# Mutating a nanobody against a toxin-antitoxin translational repressor

The starting design is a 113-residue nanobody that sits across helices and strands of its target, the cytotoxic translational repressor of a toxin-antitoxin stability system. Every structure and binding effect here is computed rather than measured.

Target sequence: MYQVRYSKKAQKQIKKLDKSVQRFLFSWIDKHIDGSDNPRQFGKGLTGNHAREWRYRIGDYRLICDIEDDKLIILALEFGHRRDIYK

Starting nanobody: DVQLQASGGGSVQAGGSLRLSCVASQNVSRFTTIGWYRQVPGSQRERVALIVFDYAFYAGSVEGRFTISRDNAKNSIYLQMNNLKPEDSAVYYCRAQDDGEYWGQGTQVTVSS

Predicted complex (target, then binder):
Amino acid sequence: MYQVRYSKKAQKQIKKLDKSVQRFLFSWIDKHIDGSDNPRQFGKGLTGNHAREWRYRIGDYRLICDIEDDKLIILALEFGHRRDIYK
Amino acid sequence: DVQLQASGGGSVQAGGSLRLSCVASQNVSRFTTIGWYRQVPGSQRERVALIVFDYAFYAGSVEGRFTISRDNAKNSIYLQMNNLKPEDSAVYYCRAQDDGEYWGQGTQVTVSS
């Protein structure tokens, strides 16, 4: 099963958000992707300069990840509001 | 290098309680994620309880009976297990994660009818 990890950049971005947004984020991750056998069941692959990255839609927020299949790791790279993060 | 030492397992009758402990060789406040997992021989390891930042999450089968916590002063992670059932019998492993991932060696929990 895949495990979610958080980059230092993602940790800093998350810490700046309201507690309600943090709870919403972590509840969504716990329900849909952490411990999953199919991390790509949700979200979409990105293109261009970010073609190796995977994006999840979490309400009005976006979570950008690097999915490392050989290690069974979903590395959260960035988290933010849709108007501030990759469209 | 981080080392995790799990303890507190044992035998108990159904309805009983146990408290598992996991002592880290480093300050546990550094970890983004800490958790407890369990495994029965022949099955995949399953997630029991998890703290991500300050938010705790539990498997449905243990919610309301188990409580995960950490004590930064003692560099320890705990799992309080109440109202234990025979199906809770397993080897329990603690896990901690920051930039890396670390596992304890496991502690056996056996719950008899």

Numbering runs sequentially along each chain, without an antibody scheme. The nanobody's CDR2 residues V52, F53, Y55 and F57 gather around target F26, with CDR1's T32 nearby. CDR3 follows the target's N-terminal stretch from Q3 to K8, while framework R47 forms salt bridges with target D30 and D34.

Mutations are always in the nanobody. Each candidate is built on and compared with the reference, the best design so far.

## D54E

Q: D54 in CDR2 only grazes target K19. In the model, does D54E tighten or loosen the complex?

A: It tightens the modelled complex and joins the reference. E54 makes no lasting contact itself, though nanobody Y37 now touches target Q3 and nanobody D99 rests against target K8. The contacts leave the cause unclear.

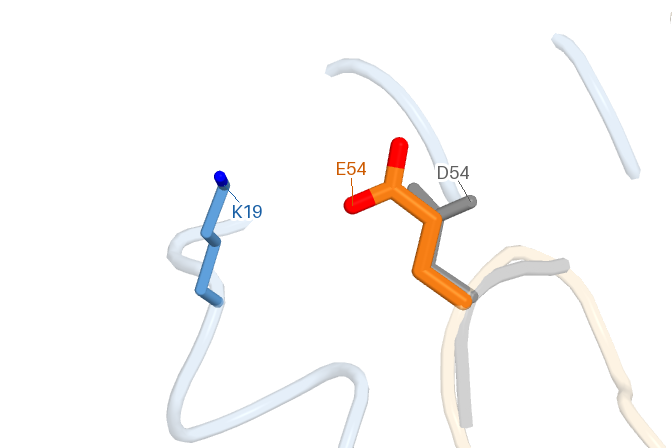
D54E near target K19, with the old side chain gray, the new one orange and target residues blue. Each close-up shows one of several predicted models, with close polar atoms joined by dashes; the text counts only contacts that most of the models share.

## F53A/Y55N

Q: In CDR2, F53 lies against target Q11, I14, K15 and F26. Y55 touches target Q22, R23 and F26, and hydrogen-bonds to Q22 and the K19 backbone. Is predicted binding lost with F53A/Y55N?

A: Yes, it declines sharply, and the model cannot place the nanobody reliably. Removing both rings probably strips away much of the buried surface, though their effects cannot be separated.

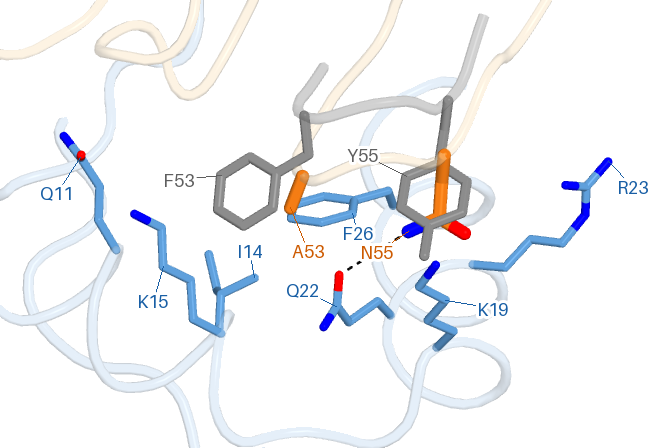
F53A/Y55N with target Q11, I14, K15, K19, Q22, R23 and F26.

## F57D

Q: F57 in CDR2 covers target F26, S27 and D30. Does the F57D variant lose predicted affinity?

A: Yes, a great deal, and no dependable pose emerges. Aspartate probably covers F26 poorly and may repel D30.

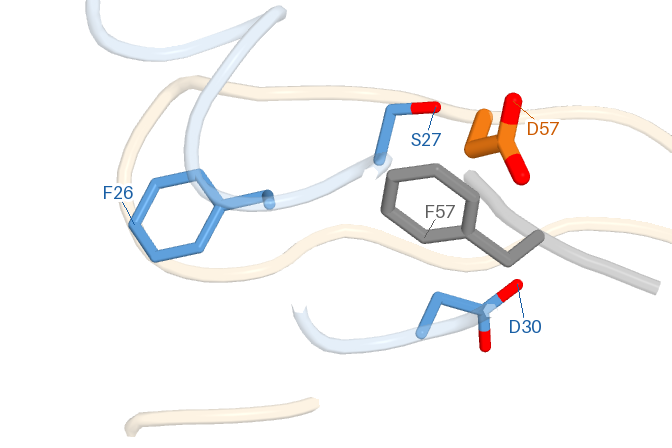
F57D beside target F26, S27 and D30.

## F53Y/R95N

Q: F53 meets target Q11, I14, K15 and F26, while CDR3's R95 hydrogen-bonds to target Q3. Does F53Y/R95N compromise modelled binding?

A: Yes, modelled binding suffers. Y53 keeps only I14 and F26, and both N95 and nanobody Y37 are out of steady contact with Q3. The added hydroxyl may fit poorly, but either mutation could be responsible.

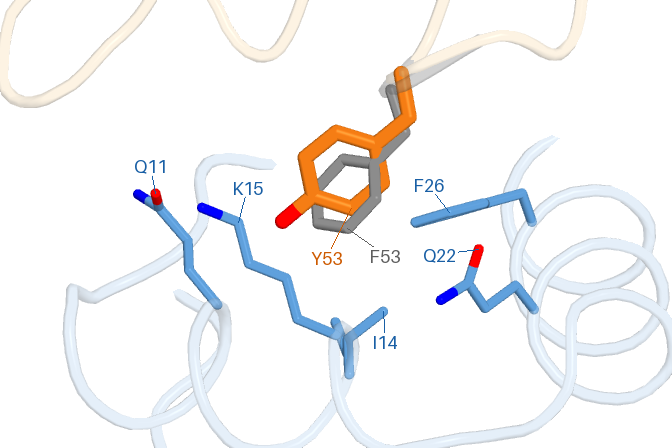
F53Y with target Q11, I14, K15, Q22 and F26.

## Y55L/D98T

Q: Y55 combines hydrogen bonds and ring contacts along target K19, Q22, R23 and F26. CDR3's D98 brushes target Y6 and Q11. Does Y55L/D98T tighten or loosen the computed complex?

A: It loosens the computed complex. L55 touches the same residues without hydrogen bonds, and T98 skims target R5. Neighbors shift too: nanobody V52 leaves target Y6, and F57 trades target D30 for R23. Leucine may seat the loop less well than a ring, though D98T could contribute.

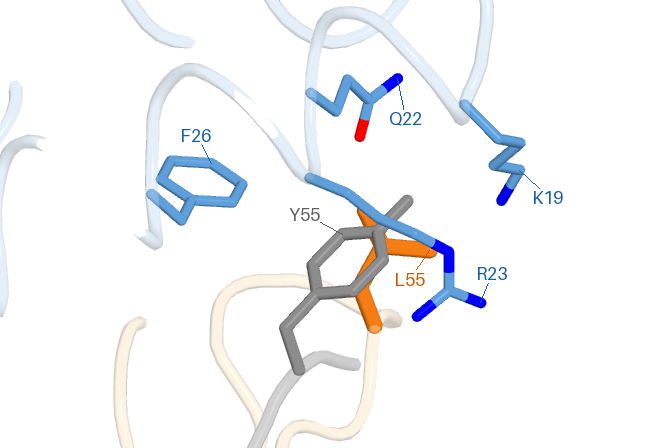
Y55L with target K19, Q22, R23 and F26.

## E101Y

Q: E101 in CDR3 lightly touches target Q3, R5 and I73. Is predicted binding lost with E101Y?

A: Yes, it declines, even though Y101 lies against Q3 and R5 and hydrogen-bonds to Q3. A negative charge near R5 may be worth more than these added contacts.

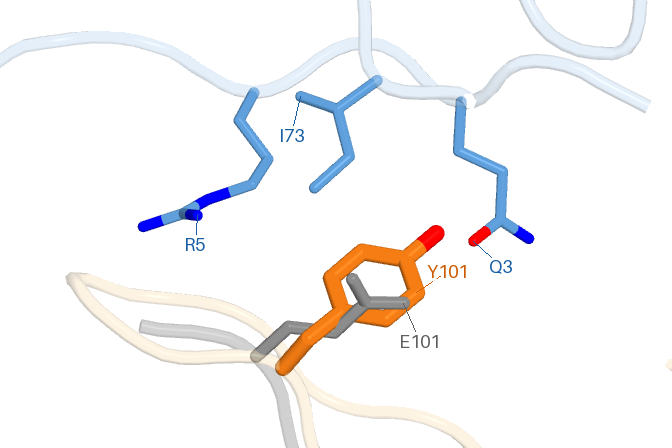
E101Y near target Q3, R5 and I73.

## F53I

Q: The F53 ring spans target Q11, I14, K15 and F26. Does the F53I variant lose affinity in the model?

A: Yes, predicted affinity drops. I53 keeps K15 and F26 but loses Q11 and I14. Being hydrophobic seems insufficient here without phenylalanine's shape and reach.

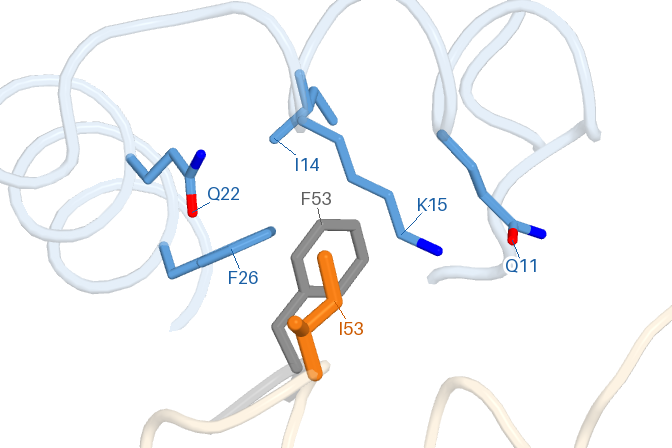
F53I with target Q11, I14, K15, Q22 and F26.

## F57K

Q: F57 rests against target F26, S27 and the acidic D30. Does F57K compromise predicted binding?

A: Yes, severely, leaving no trustworthy pose. Lysine could in principle pair with D30, but both charges fare badly here, suggesting that nonpolar coverage of F26 matters more.

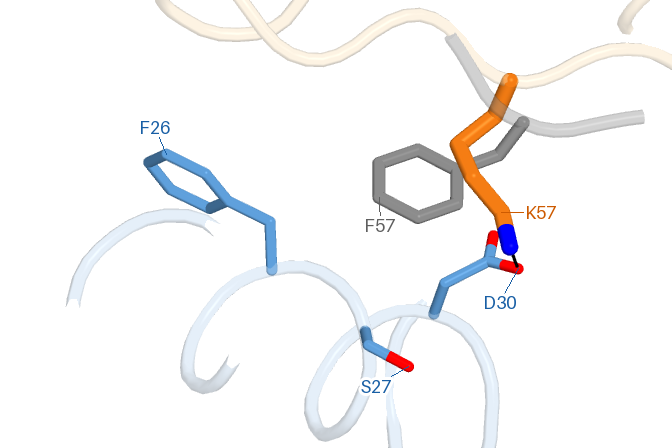
F57K beside target F26, S27 and D30.

## D99N

Q: D99 in CDR3 touches target K8 and makes a backbone hydrogen bond to target R5. In the model, does D99N tighten or loosen the complex?

A: Neither; predicted binding is about the same, and the reference keeps D99. N99 still touches K8, although the R5 bond disappears, as does one from nanobody R47 to the target D30 backbone. The charge seems dispensable.

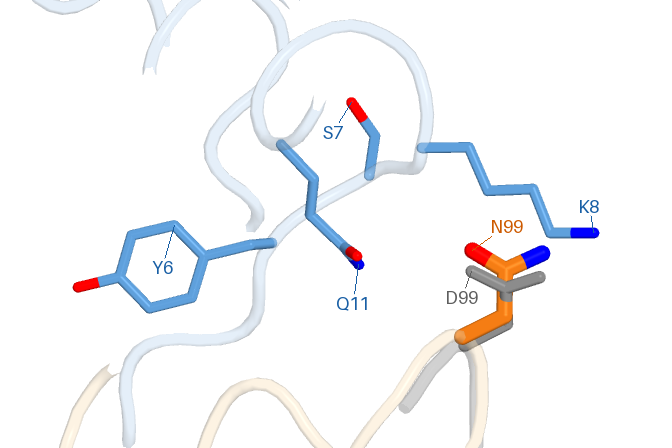
D99N near target Y6, S7, K8 and Q11.

## F53W/D98Y

Q: F53 sits among target Q11, I14, K15 and F26, and D98 grazes target Y6 and Q11. Is computed binding lost with F53W/D98Y?

A: Yes, it declines. W53 keeps the old contacts and adds target Q22, Y98 only brushes Q11, and nanobody D99 leaves target K8. The larger side chains may disturb the fit, but neither is tested alone.

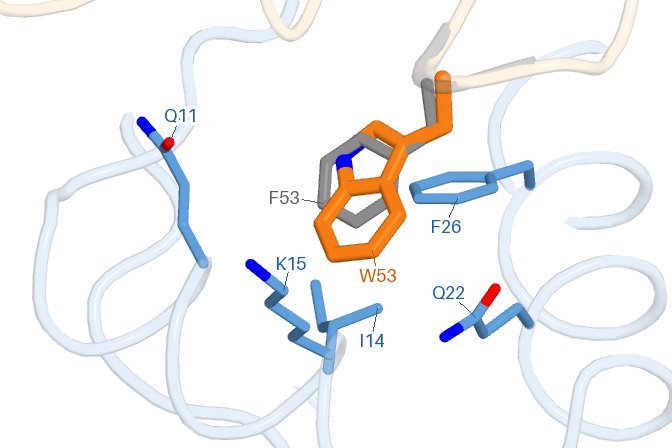
F53W with target Q11, I14, K15, Q22 and F26.

## F53Y/F57L

Q: F53 and F57 share target F26, with F53 extending toward I14 and F57 toward D30. Does the F53Y/F57L variant lose predicted affinity?

A: Yes, heavily, and its placement becomes uncertain. Altering both phenylalanines may leave too little to anchor CDR2.

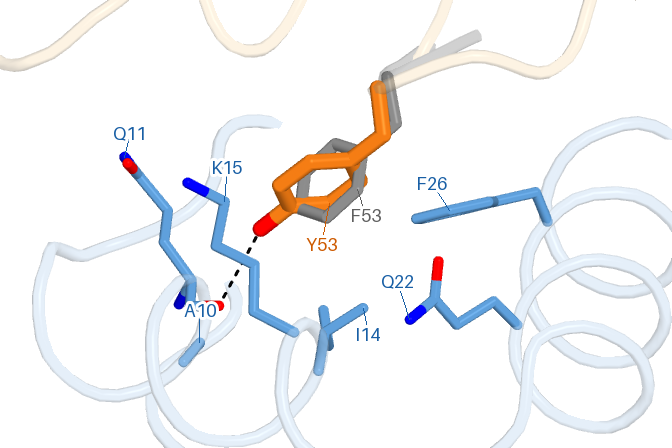
F53Y with target A10, Q11, I14, K15, Q22 and F26.

## F57L/D99N

Q: F57 covers target F26, S27 and D30, while D99 meets target R5 and K8. Does F57L/D99N compromise modelled binding?

A: Yes, modelled binding weakens. L57 keeps F26 and D30 but loses S27, and N99 retains only the backbone bond to R5. Among other shifts, nanobody Y55 loses its hydrogen bond to target Q22. Since D99N alone changes little, the smaller leucine is the likelier cause.

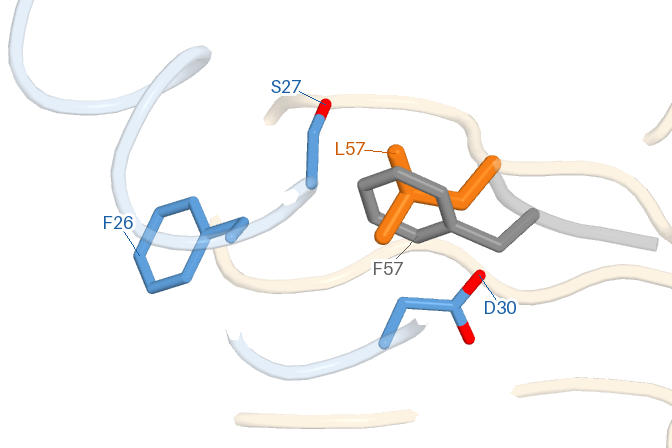
F57L beside target F26, S27 and D30.

## T32Y/Y55F

Q: T32 in CDR1 touches target Q11. Y55 lies against target Q22, R23 and F26, hydrogen-bonding to Q22 and the K19 backbone. Does T32Y/Y55F tighten or loosen the computed complex?

A: It tightens the computed complex, and both mutations enter the reference. Y32 still touches Q11, and F55 keeps the ring contacts without the hydrogen bonds. Nanobody Y37 and D99 lose their packing with target Q3 and K8. The hydroxyl at 55 appears expendable, but the gain cannot be assigned to either mutation.

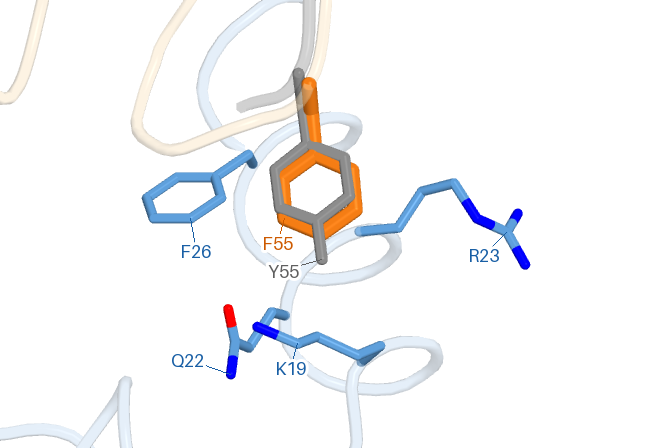
Y55F with target K19, Q22, R23 and F26.

## Q97I

Q: Q97 in CDR3 rests against R5 on a target strand. Is predicted binding lost with Q97I?

A: No, it improves, and I97 joins the reference. The partner is still R5, so the contacts do not explain the gain. Isoleucine may better suit the nonpolar stem of arginine.

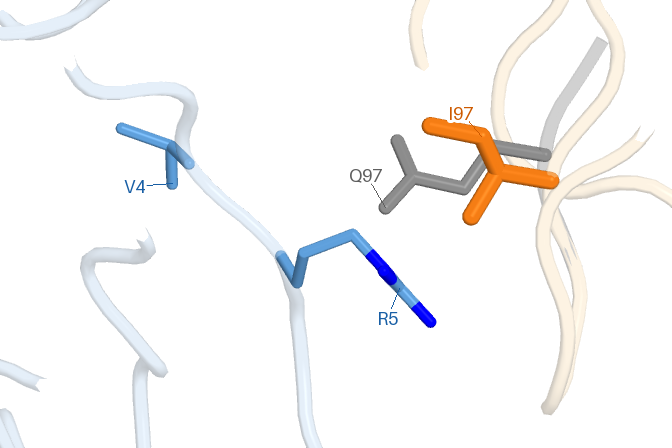
Q97I beside target V4 and R5.

## G100S

Q: G100 in CDR3 has no stable contact with the target. Does the G100S variant lose modelled affinity?

A: No, modelled affinity is roughly preserved, and the reference keeps glycine. S100 also stays clear of the target, which probably explains the similar result.

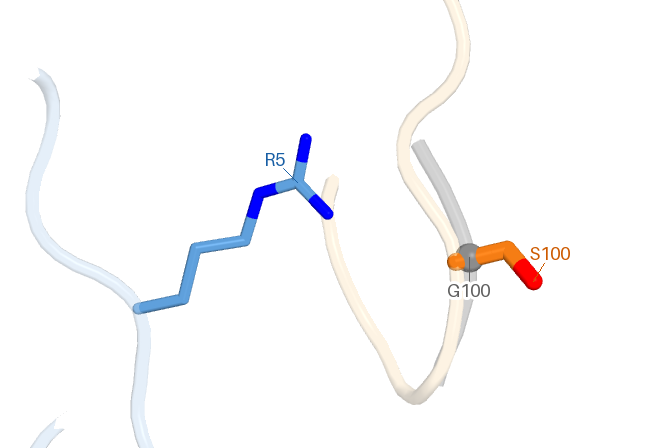
G100S near target R5.

## L50H/R95H

Q: L50 in CDR2 skims target D34, and R95 hydrogen-bonds to target Q3. Does L50H/R95H compromise predicted binding?

A: No, it is a predicted improvement and becomes the reference. H50 hydrogen-bonds to target D30, while H95 makes no lasting contact. The new bond plausibly outweighs the lost one, though neither mutation is tested alone.

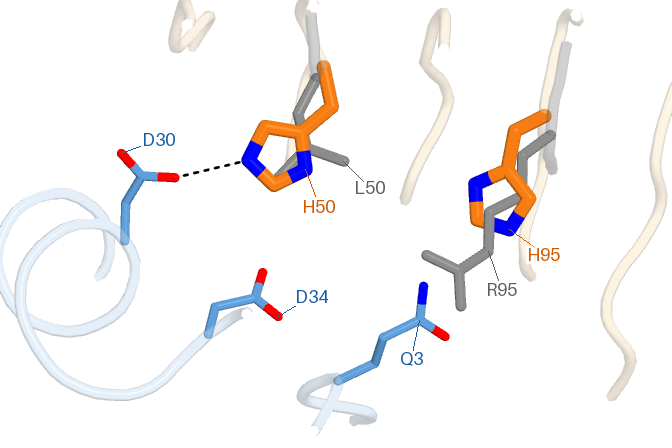
L50H/R95H with target Q3, D30 and D34.

## The best design

The best design carries T32Y/L50H/D54E/Y55F/R95H/Q97I. Its predicted binding is far better than the starting design's, and its interface is modelled with confidence.

Final nanobody: DVQLQASGGGSVQAGGSLRLSCVASQNVSRFYTIGWYRQVPGSQRERVAHIVFEFAFYAGSVEGRFTISRDNAKNSIYLQMNNLKPEDSAVYYCHAIDDGEYWGQGTQVTVSS

In this model, nanobody Y32 also hydrogen-bonds to the target Y6 backbone. Nanobody E54, D99 and E101 form salt bridges with target K19, K8 and R5, respectively.

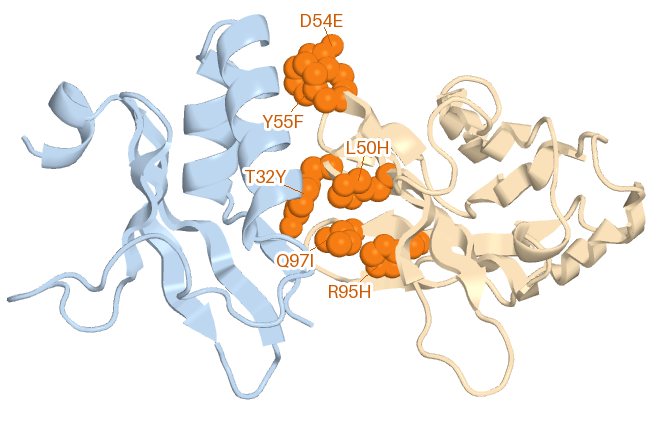
The final complex, with the target pale blue, the nanobody pale orange and side chains that differ from the start as orange spheres.

## What this target wants from a binder

The predictions favor an aromatic core at nanobody positions 53, 55 and 57, gathered around target F26. Phenylalanine is preferred at 53 and 57, and every candidate that replaces either fares worse. Position 55 seems to need its ring more than its hydroxyl.

Around that core, the predictions favor isoleucine at 97 against target R5, glutamate at 54 and 101 near basic target residues, and R47 and H50 facing the acidic D30 and D34 patch. Y32 and H50 are each supported only as part of a pair. Positions 99 and 100 tolerate the modest changes tried, and the bond from 95 to target Q3 appears expendable.

The models argue against either charge at 57, against shrinking the CDR2 rings, and against assuming that more contacts mean a better design.